Mutating an antibody Fv against cytochrome c2

The target is cytochrome c2 from Rubrivivax gelatinosus, a small electron-transfer protein. The antibody's site spans a helical surface and the loops beside it.

Target sequence: ATPAELATKAGCAVCHQPTAKGLGPSYQEIAKKYKGQAGAPALMAERVRKGSVGIFGKLPMTPTPPARISDADLKLVIDWILKTP

Starting Fv: VH: QVQLQESGPGLVKPSETLSLTCTVSGFSVSTASLHWVRQAPGKGLEWLGVIFSAGWIVYNTPFTSRLTISVDTSKNQFSLKLSSVTAADTAVYYCARTEGGVILHWGQGTLVTVSS VL: EIVLTQSPDFQSVTPKEKVTITCRASQSVYNNLHWYQQKPDQSPKLLIKHATTLQSGIPSRFSGSGSGTDFTLTINSLEAEDAATYYCQQDDTLPYTFGQGTKLEIK

A model of the two together, with the target as the first chain:
């Protein structure tokens, strides 16, 4: 499965779109924030697993458990997001 | 109730490896995000690194070549090793745990002195 | 790395006065800025999380404000027990960083 398909199956597309803001930031906005940051994949994975408050604004991001996306597939999705132009 | 306690030698010789253990209770190290933070005498707090709940480890930039963070799930322990120490590494070392997206629970700290 | 600059470094204050401590970030940390209190020979204690939210068990005389790059910790009516060093901390961007600290003493 492609990273885009994995993200959709995990429910990421409910709040995140490639270039436009939905309920959450676009993948483009996410990539811009994390580009060049050492340890970005680890921090992103933590925020996906535990949820977050206030990273990009008002709405919290709810936790995504391993049952919805494996650690291996999450790494593929995160790497794909970080490459968003 | 969540508790963290640092332990290890209080005195380490220059050029040797500083080794500390954080023993935790009230949670499993395998499900937690755990940090090491230090404070030189009379100075501010310095973040050293983290092991995130999914097992990912990140070190503060100056320490990437000298610092190792690890967990021992069977003992419910979380450890720090800092190699090639100098007097500049003399500090109180704290382990700490994230809860609610913020570092909330701290150990009481242990002083490590680097001296001949 | 995000530098947090606190002001003042040190302040000697009279009980019951209002105290304001500022923290300026070198780039936006949104609301990912937290305040800790540290008394001599003690571990840091969380006071305010996410810029404005009072941690459970912390007296209401403490409050936080700000977002982005400019943040303020306020102690509305200083108590003698509030003599301590105060740190801001950001967890928006790795590596996590602390401000240099603000030491409050009681006159």
């Amino acid at each position: 499965a492609t990273p885009a398909e994995l993200a959709t199956k995990a429910g990421c597309a409910v709040c995140h779109q490639p270039t436009a803001k939905g309920l959450g930031p676009s993948y483009q906005e996410i990539a811009k924030k994390y580009k060049g940051q050492a340890g970005a994949p680890a921090l992103m994975a933590e925020r996906v697993r535990k949820g977050s408050v206030g990273i990009f604004g008002k709405l919290p991001m709810t936790p995504t458990p391993p049952a919805r996306i494996s650690d291996a597939d999450l790494k593929l999705v995160i790497d794909w997001i970080l490459k968003t132009p | 109730q969540v508790q963290l306690q640092e332990s290890g030698p209080g005195l380490v010789k220059p050029s040797e490896t500083l080794s500390l253990t954080c023993t935790v209770s009230g949670f499993s190290v395998s499900t937690a995000s755990l940090h090491w933070v230090r404070q030189a005498p009379g100075k501010g707090l310095e973040w050293l690194g983290v092991i995130f709940s999914a097992g990912w480890i990140v070190y503060n930039t100056p320490f990437t070549s000298r610092l190792t963070i690890s967990v021992d799930t069977s003992k419910n322990q979380f450890s720090l090793k800092l190699s090639s120490v100098t007097a500049a590494d003399t500090a109180v070392y704290y382990c700490a745990r994230t809860e609610g997206g913020v570092i909330l629970h701290w150990g009481q700290g242990t002083l490590v002195t680097v001296s001949s | 790395e995000i530098v947090l600059t606190q002001s003042p470094d040190f302040q000697s204050v009279t009980p019951k006065e209002k105290v304001t401590i500022t923290c300026r970030a070198s780039q936006s940390v949104y609301n990912n800025l937290h305040w800790y209190q540290q008394k001599p020979d003690q571990s840091p204690k969380l006071l305010i999380k996410h810029a404005t939210t009072l941690q459970s068990g912390i007296p209401s005389r403490f409050s936080g404000s700000g977002s982005g790059t400019d943040f303020t910790l306020t102690i509305n009516s200083l108590e003698a027990e509030d003599a301590a060093t105060y740190y801001c901390q950001q967890d928006d961007t790795l590596p996590y960083t602390f401000g240099q600290g603000t030491k409050l003493e009681i006159k």

All structures and binding effects described here are computed, and none has been measured in a laboratory. Antibody residues carry H: or L: for the heavy or light chain and are numbered sequentially along each, while target residues have no prefix.

Initially, the heavy chain covers the helix from Pro41 to Lys50, and the light chain reaches Lys33, Gln37, Leu43, Arg47 and the loop around Ile55. Each candidate is made from, and compared with, the best design so far, called the reference.

The first candidate is H:S53K/L:D91A. H:Ser53 hydrogen-bonds to Glu46 through both side chain and backbone, and the backbone of L:Asp91 bonds to Arg47. The pair is predicted to impair binding. No reliable pose emerges, so the cause is uncertain, though lysine may not fit where serine does.

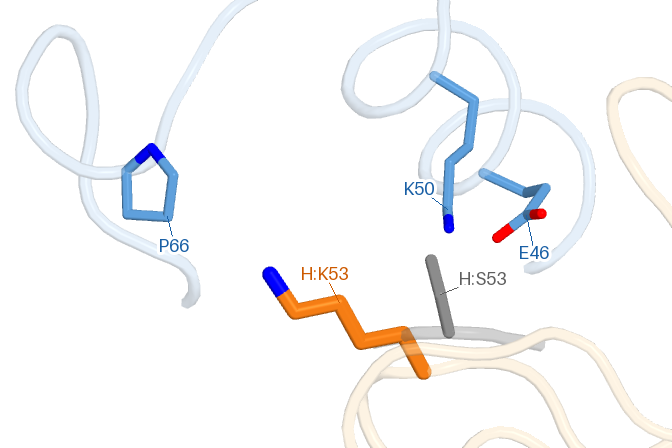
H:S53K near Glu46 and Lys50, with the old side chain in gray, the new one in orange and target residues in blue. These views use one predicted model apiece and draw its polar contacts as dashes; a bond that most other predictions lack is treated as absent in the text.

L:L94Q replaces a leucine that lies against Gln37, Gly39 and Leu43 and bonds to Gln37 through its backbone. The candidate ranks lower. It cannot be placed with confidence, but a polar amide is plausibly a poor partner for the hydrophobic Leu43.

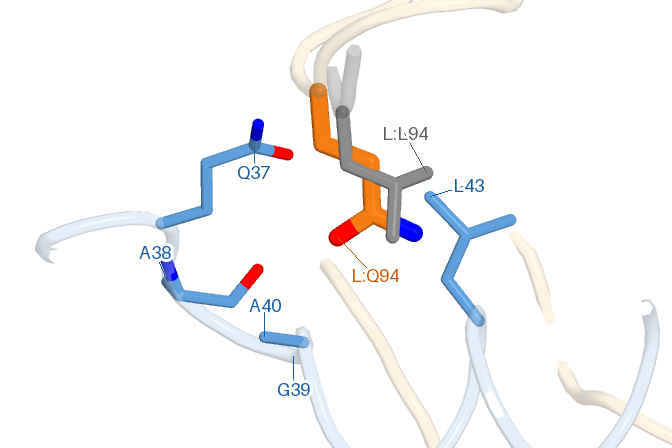
L:L94Q beside Gln37, Gly39 and Leu43.

Next door, L:T93N changes a threonine resting on Gln37. Predicted binding is stronger, and this becomes the reference. Asparagine keeps that contact, so the benefit may be indirect: L:Asp92 gains a salt bridge to Arg47, L:His50 meets Val53 and L:Tyr96 meets Leu43, although hydrogen bonds to Glu46 and Gly54 are lost.

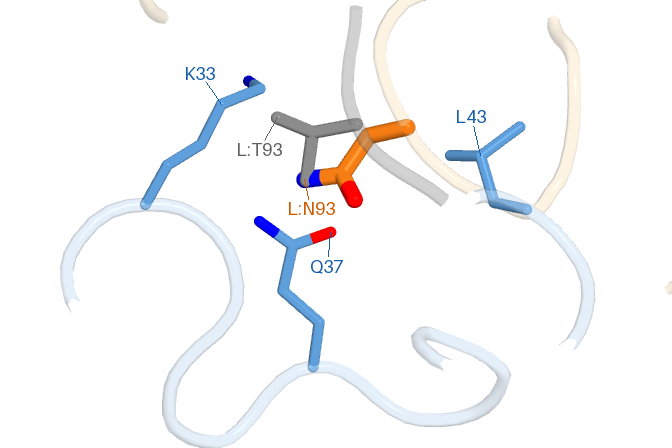
L:T93N with Lys33, Gln37 and Leu43.

L:N31S/L:N93T shortens an asparagine lying against Gly54 and reverts the one on Gln37. The modelled interface deteriorates slightly. Serine only grazes Gly54, and while threonine still meets Gln37, the Arg47 salt bridge disappears. Either mutation could be responsible, and L:Asn93 stays.

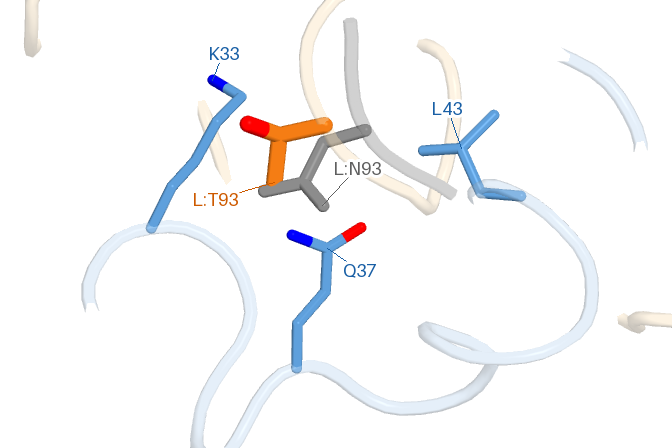
L:N93T with Lys33, Gln37 and Leu43.

H:W56N exchanges a tryptophan that spreads across Pro41, Ala42, Ala45 and Lys75. Predicted binding is slightly weaker. Asparagine reaches only Ala42, which suggests that the broad ring provides useful, if modest, coverage of this helical surface.

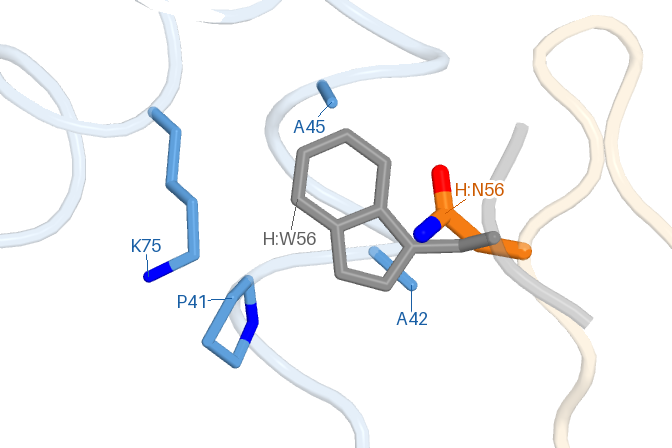
H:W56N facing Pro41, Ala42, Ala45 and Lys75.

In H:S33T/H:F52Y, the original serine hydrogen-bonds to Glu46 and the phenylalanine sits against Ala42 and Glu46. The ranking is essentially unchanged, and neither mutation is kept. Threonine retains the bond and adds packing on Glu46, while tyrosine also reaches Leu43. Preserving a hydroxyl and an aromatic ring probably preserves their roles.

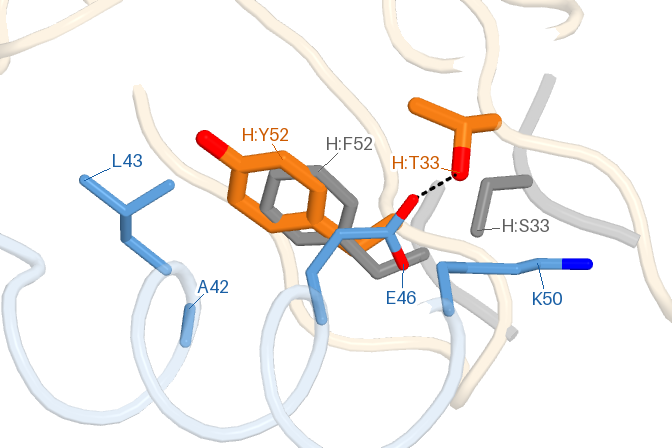
H:S33T/H:F52Y around Ala42, Leu43 and Glu46.

L:N31I/L:N32L replaces two asparagines, the first against Gly54 and the second just brushing Arg47, Val53 and Ile55. The modelled interface improves, and both mutations join the reference. L:Ile31 holds the Gly54 contact and L:Leu32 settles against Ile55, even as the Arg47 salt bridge is lost. Nonpolar side chains seem to suit this hydrophobic loop, though their separate contributions are unknown.

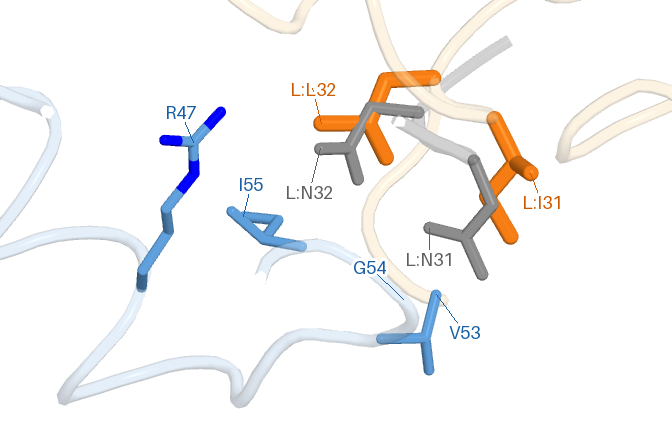
L:N31I/L:N32L along Val53, Gly54 and Ile55.

H:S33T/H:A54G alters the serine bonded to Glu46 and an alanine at the fringe of Ala45, Arg49 and Asp71. Predicted binding is about the same, so the reference stands. Threonine again bonds to and packs against Glu46, and glycine only skims Asp71. The alanine methyl apparently contributes little.

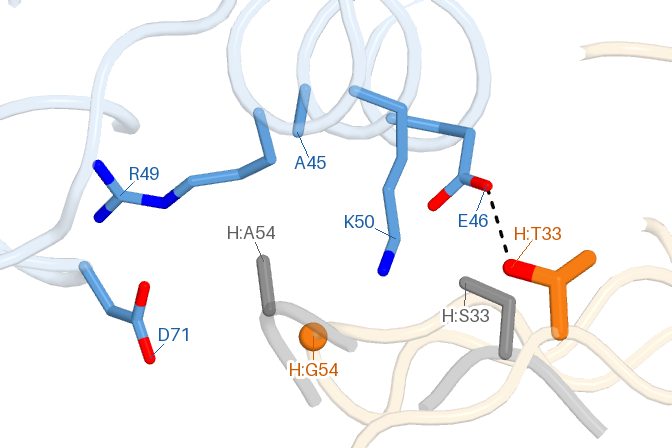
H:S33T/H:A54G near Ala45, Glu46, Arg49 and Asp71.

L:D92W/L:N93V changes an aspartate that forms a salt bridge with Lys33 and a backbone bond to Arg47, along with the asparagine on Gln37. The candidate ranks lower. Tryptophan keeps the backbone bond and contacts Lys33, Tyr34, Arg47, Ile55 and Phe56, while valine stays on Gln37. The wider packing may fail to repay the lost charge pairing, though valine could share the blame.

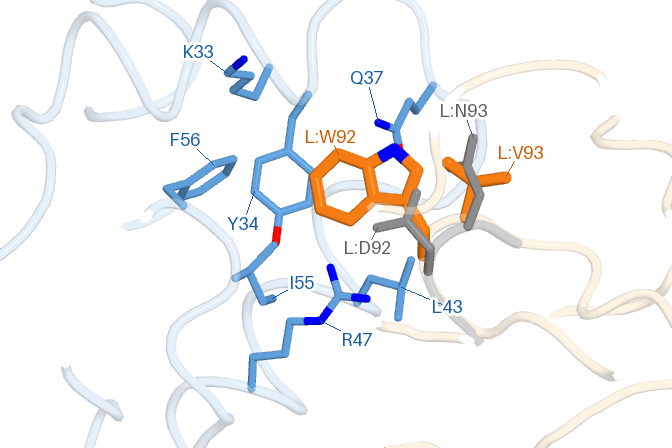
L:D92W/L:N93V among Lys33, Tyr34, Gln37, Arg47 and Phe56.

H:F52Y/L:L32E involves the phenylalanine over Ala42, Leu43 and Glu46 and the leucine on Ile55. Predicted binding is weaker. Both new residues keep those partners, and the Arg47 salt bridge returns. Since the tyrosine was tolerated in an earlier pair, suspicion falls on glutamate, whose charge would be costly to shield from water beside Ile55.

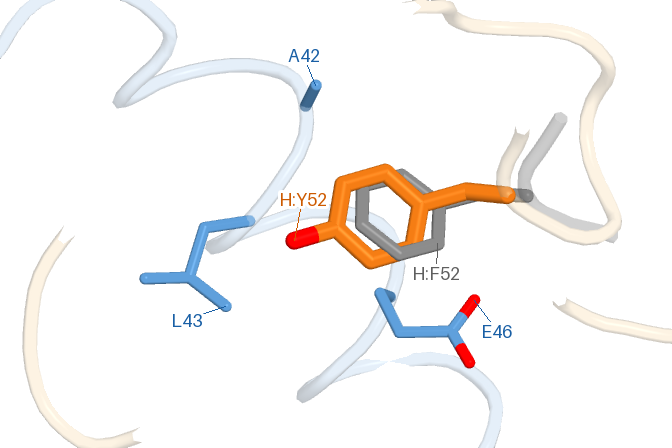
H:F52Y over Ala42, Leu43 and Glu46.

H:A54S adds a hydroxyl to the alanine that lightly touches Ala45, Arg49 and Asp71. The mutation is predicted to impair binding. Serine finds no lasting partner, and contacts elsewhere shift both ways, with losses at Ala45 and Val53 and gains at Gln37, Glu46 and Phe56. These changes do not clearly explain the result.

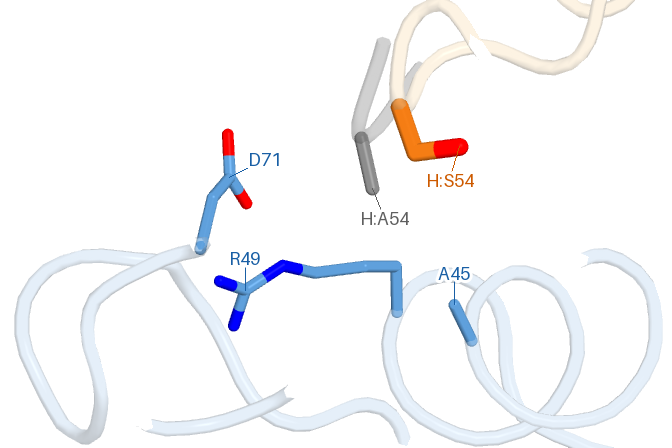
H:A54S near Ala45, Arg49 and Asp71.

L:Y30R replaces a tyrosine in marginal contact with Lys33, Gly54 and Ile55. The modelled interface deteriorates. Arginine lies against Ile55 and hydrogen-bonds to its backbone, but also brings positive charge close to Lys33. That repulsion probably outweighs the new bond.

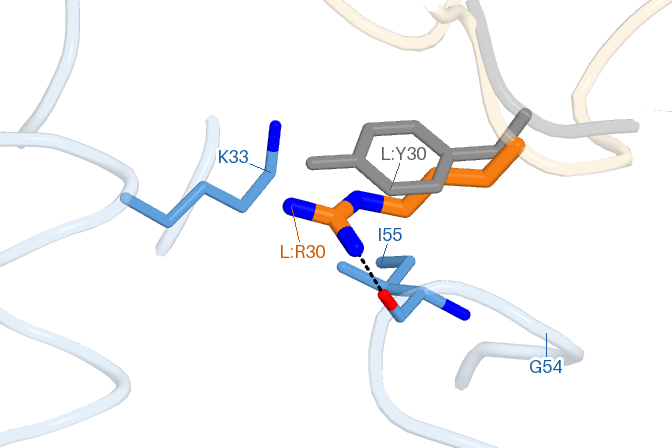
L:Y30R beside Lys33, Gly54 and Ile55.

L:Q55E puts a charge in place of a glutamine with no stable target contact. The candidate ranks about level and is not adopted. Glutamate does not engage the target either, and its distance from the site likely accounts for the indifference.

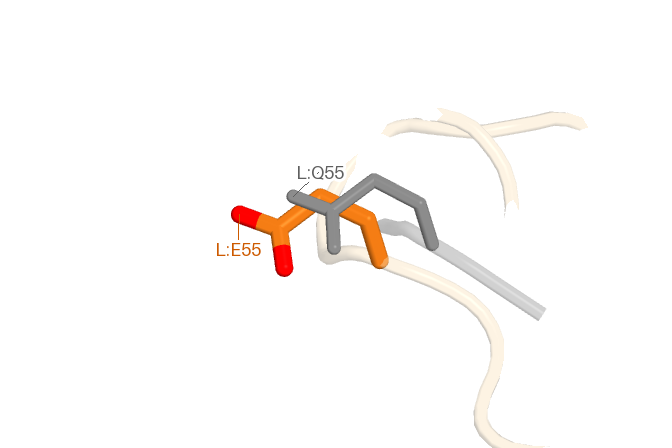
L:Q55E, with no target residue near enough to show.

H:A54H/L:Y96W enlarges the alanine bordering Ala45, Arg49 and Asp71 and a tyrosine that scarcely reaches Leu43. Predicted binding hardly changes, and the reference stays. Histidine packs along Ala42, Ala45 and Glu46 and bonds to the backbones of Ala42 and Glu46, while tryptophan meets Leu43. Other residues lose their hold on Ala45 and Val53, perhaps cancelling these gains.

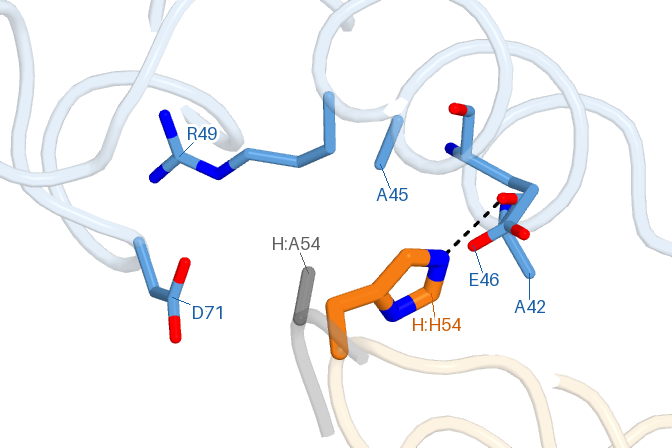
H:A54H alongside Ala42, Ala45 and Glu46.

H:W56R/L:H50V swaps the tryptophan covering Pro41, Ala42, Ala45 and Lys75 and the histidine against Val53. This candidate ranks lower. Arginine keeps Ala42 and Ala45 and forms a salt bridge with Asp71, but gives up Pro41 and Lys75, and valine hardly reaches Val53. The new charge pair seems insufficient to offset thinner packing in both places.

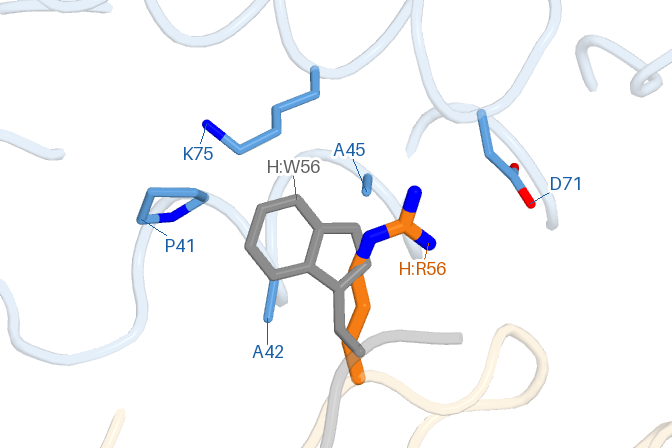
H:W56R with Ala42, Ala45, Asp71 and Lys75.

H:G101L/L:N93T gives a side chain to a CDR-H3 glycine that has no persistent target contact, and reverts the asparagine on Gln37. The pair is predicted to improve binding and becomes the reference. Leucine lies across Lys50, Gly51, Ser52 and Val53, threonine keeps Gln37, and H:Ser53 regains its bonds to Glu46. Covering more of the loop is the likeliest benefit, although the leucine is not tested apart from the reversion.

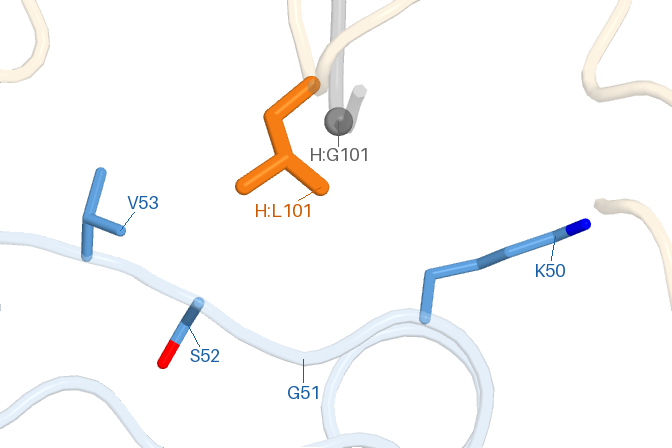
H:G101L by Lys50, Gly51, Ser52 and Val53.

H:W56Q/L:T93Y changes the tryptophan, now on Pro41, Ala42 and Lys75, and the threonine on Gln37. Predicted binding holds steady, and neither mutation is carried forward. Glutamine retains only Ala42, whereas tyrosine keeps Gln37 and adds packing and a hydrogen bond with Lys33. A loss on one chain may balance a gain on the other.

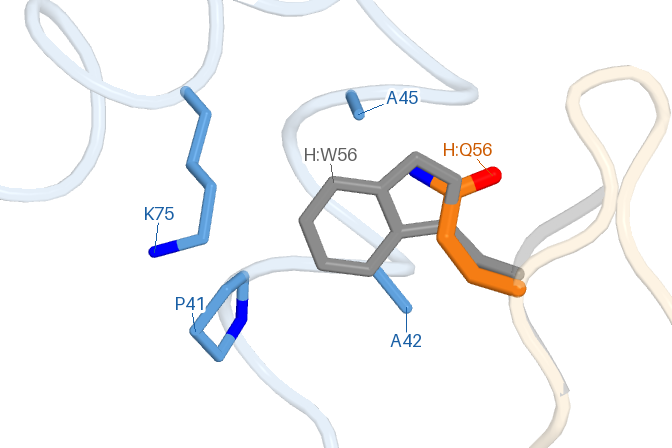
H:W56Q facing Pro41, Ala42 and Lys75.

H:L101F substitutes a ring for the leucine spanning Lys50 to Val53. The modelled interface deteriorates. Phenylalanine touches Gly51, Ser52 and Val53 but not Lys50, and H:Trp56 slips off Pro41 and Lys75. Both side chains are hydrophobic, so shape is the probable difference.

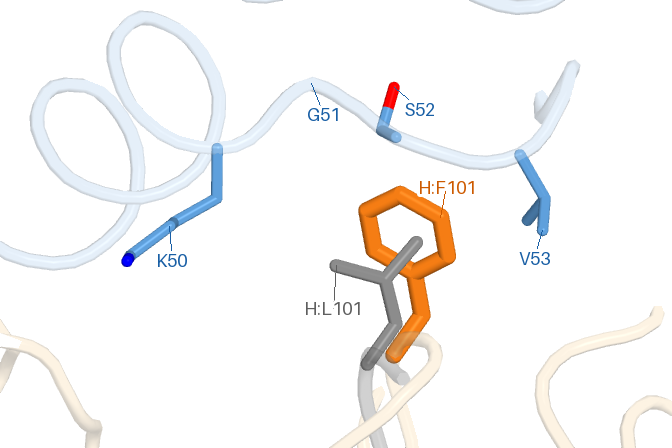
H:L101F against the stretch from Lys50 to Val53.

H:V58A/H:L101Q trims a valine resting on Gly39 and makes the position spanning Lys50 to Val53 polar. Predicted binding is much weaker. Alanine loses touch with the target. Glutamine hydrogen-bonds to the backbones of Lys50, Gly51 and Val53 but packs only against Ser52. Such bonds largely replace ones to water and may not compensate for lost nonpolar contact, though the two mutations cannot be separated.

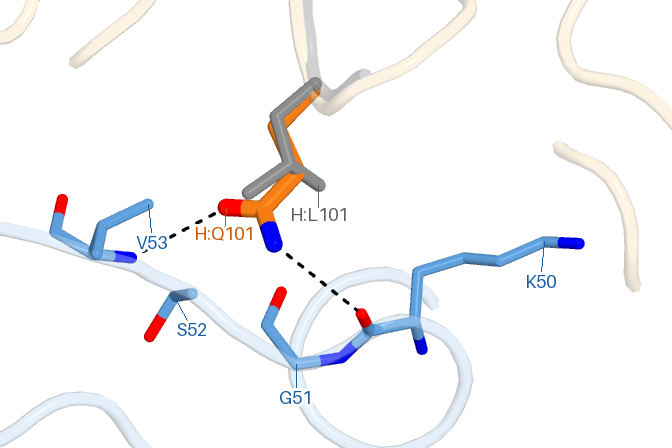
H:L101Q with Lys50, Gly51, Ser52 and Val53.

The best design overall carries H:G101L/L:N31I/L:N32L, with L:Thr93 back as it began. It ranks far higher than the starting Fv, and its interface is predicted with moderate confidence.

Final Fv: VH: QVQLQESGPGLVKPSETLSLTCTVSGFSVSTASLHWVRQAPGKGLEWLGVIFSAGWIVYNTPFTSRLTISVDTSKNQFSLKLSSVTAADTAVYYCARTEGLVILHWGQGTLVTVSS VL: EIVLTQSPDFQSVTPKEKVTITCRASQSVYILLHWYQQKPDQSPKLLIKHATTLQSGIPSRFSGSGSGTDFTLTINSLEAEDAATYYCQQDDTLPYTFGQGTKLEIK

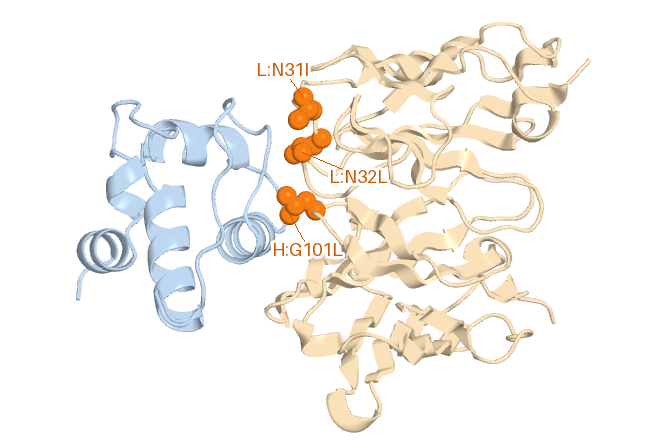
The whole final complex, with the target in pale blue, the Fv in pale orange and the side chains of H:G101L/L:N31I/L:N32L as orange spheres.

Against this target, the predictions favor aliphatic side chains along the stretch from Lys50 to Ile55: H:Leu101 across Lys50 to Val53, L:Ile31 on Gly54 and L:Leu32 on Ile55, with L:His50 also touching Val53. On the helix, they favor small hydroxyl residues at H:33 and H:53 to hydrogen-bond with Glu46, an aromatic ring at H:52 and, more mildly, tryptophan at H:56. Toward the other end of the site, they favor keeping L:Asp92 paired with Lys33, L:Leu94 against Gln37 and Leu43, and probably H:Val58 on Gly39. The backbones of L:Asp91 and L:Asp92 hold Arg47, and L:93 accepts more than one side chain.

The predictions argue against phenylalanine at H:101, serine at H:54, glutamine at L:94 and a positive charge at L:30 near Lys33. Paired mutations also cast doubt on a polar residue at H:101, an acid at L:32 and bulky replacements at H:53 or L:92. Extra hydrogen bonds and salt bridges do not reliably strengthen predicted binding here, particularly when they come at the expense of well-fitted nonpolar packing.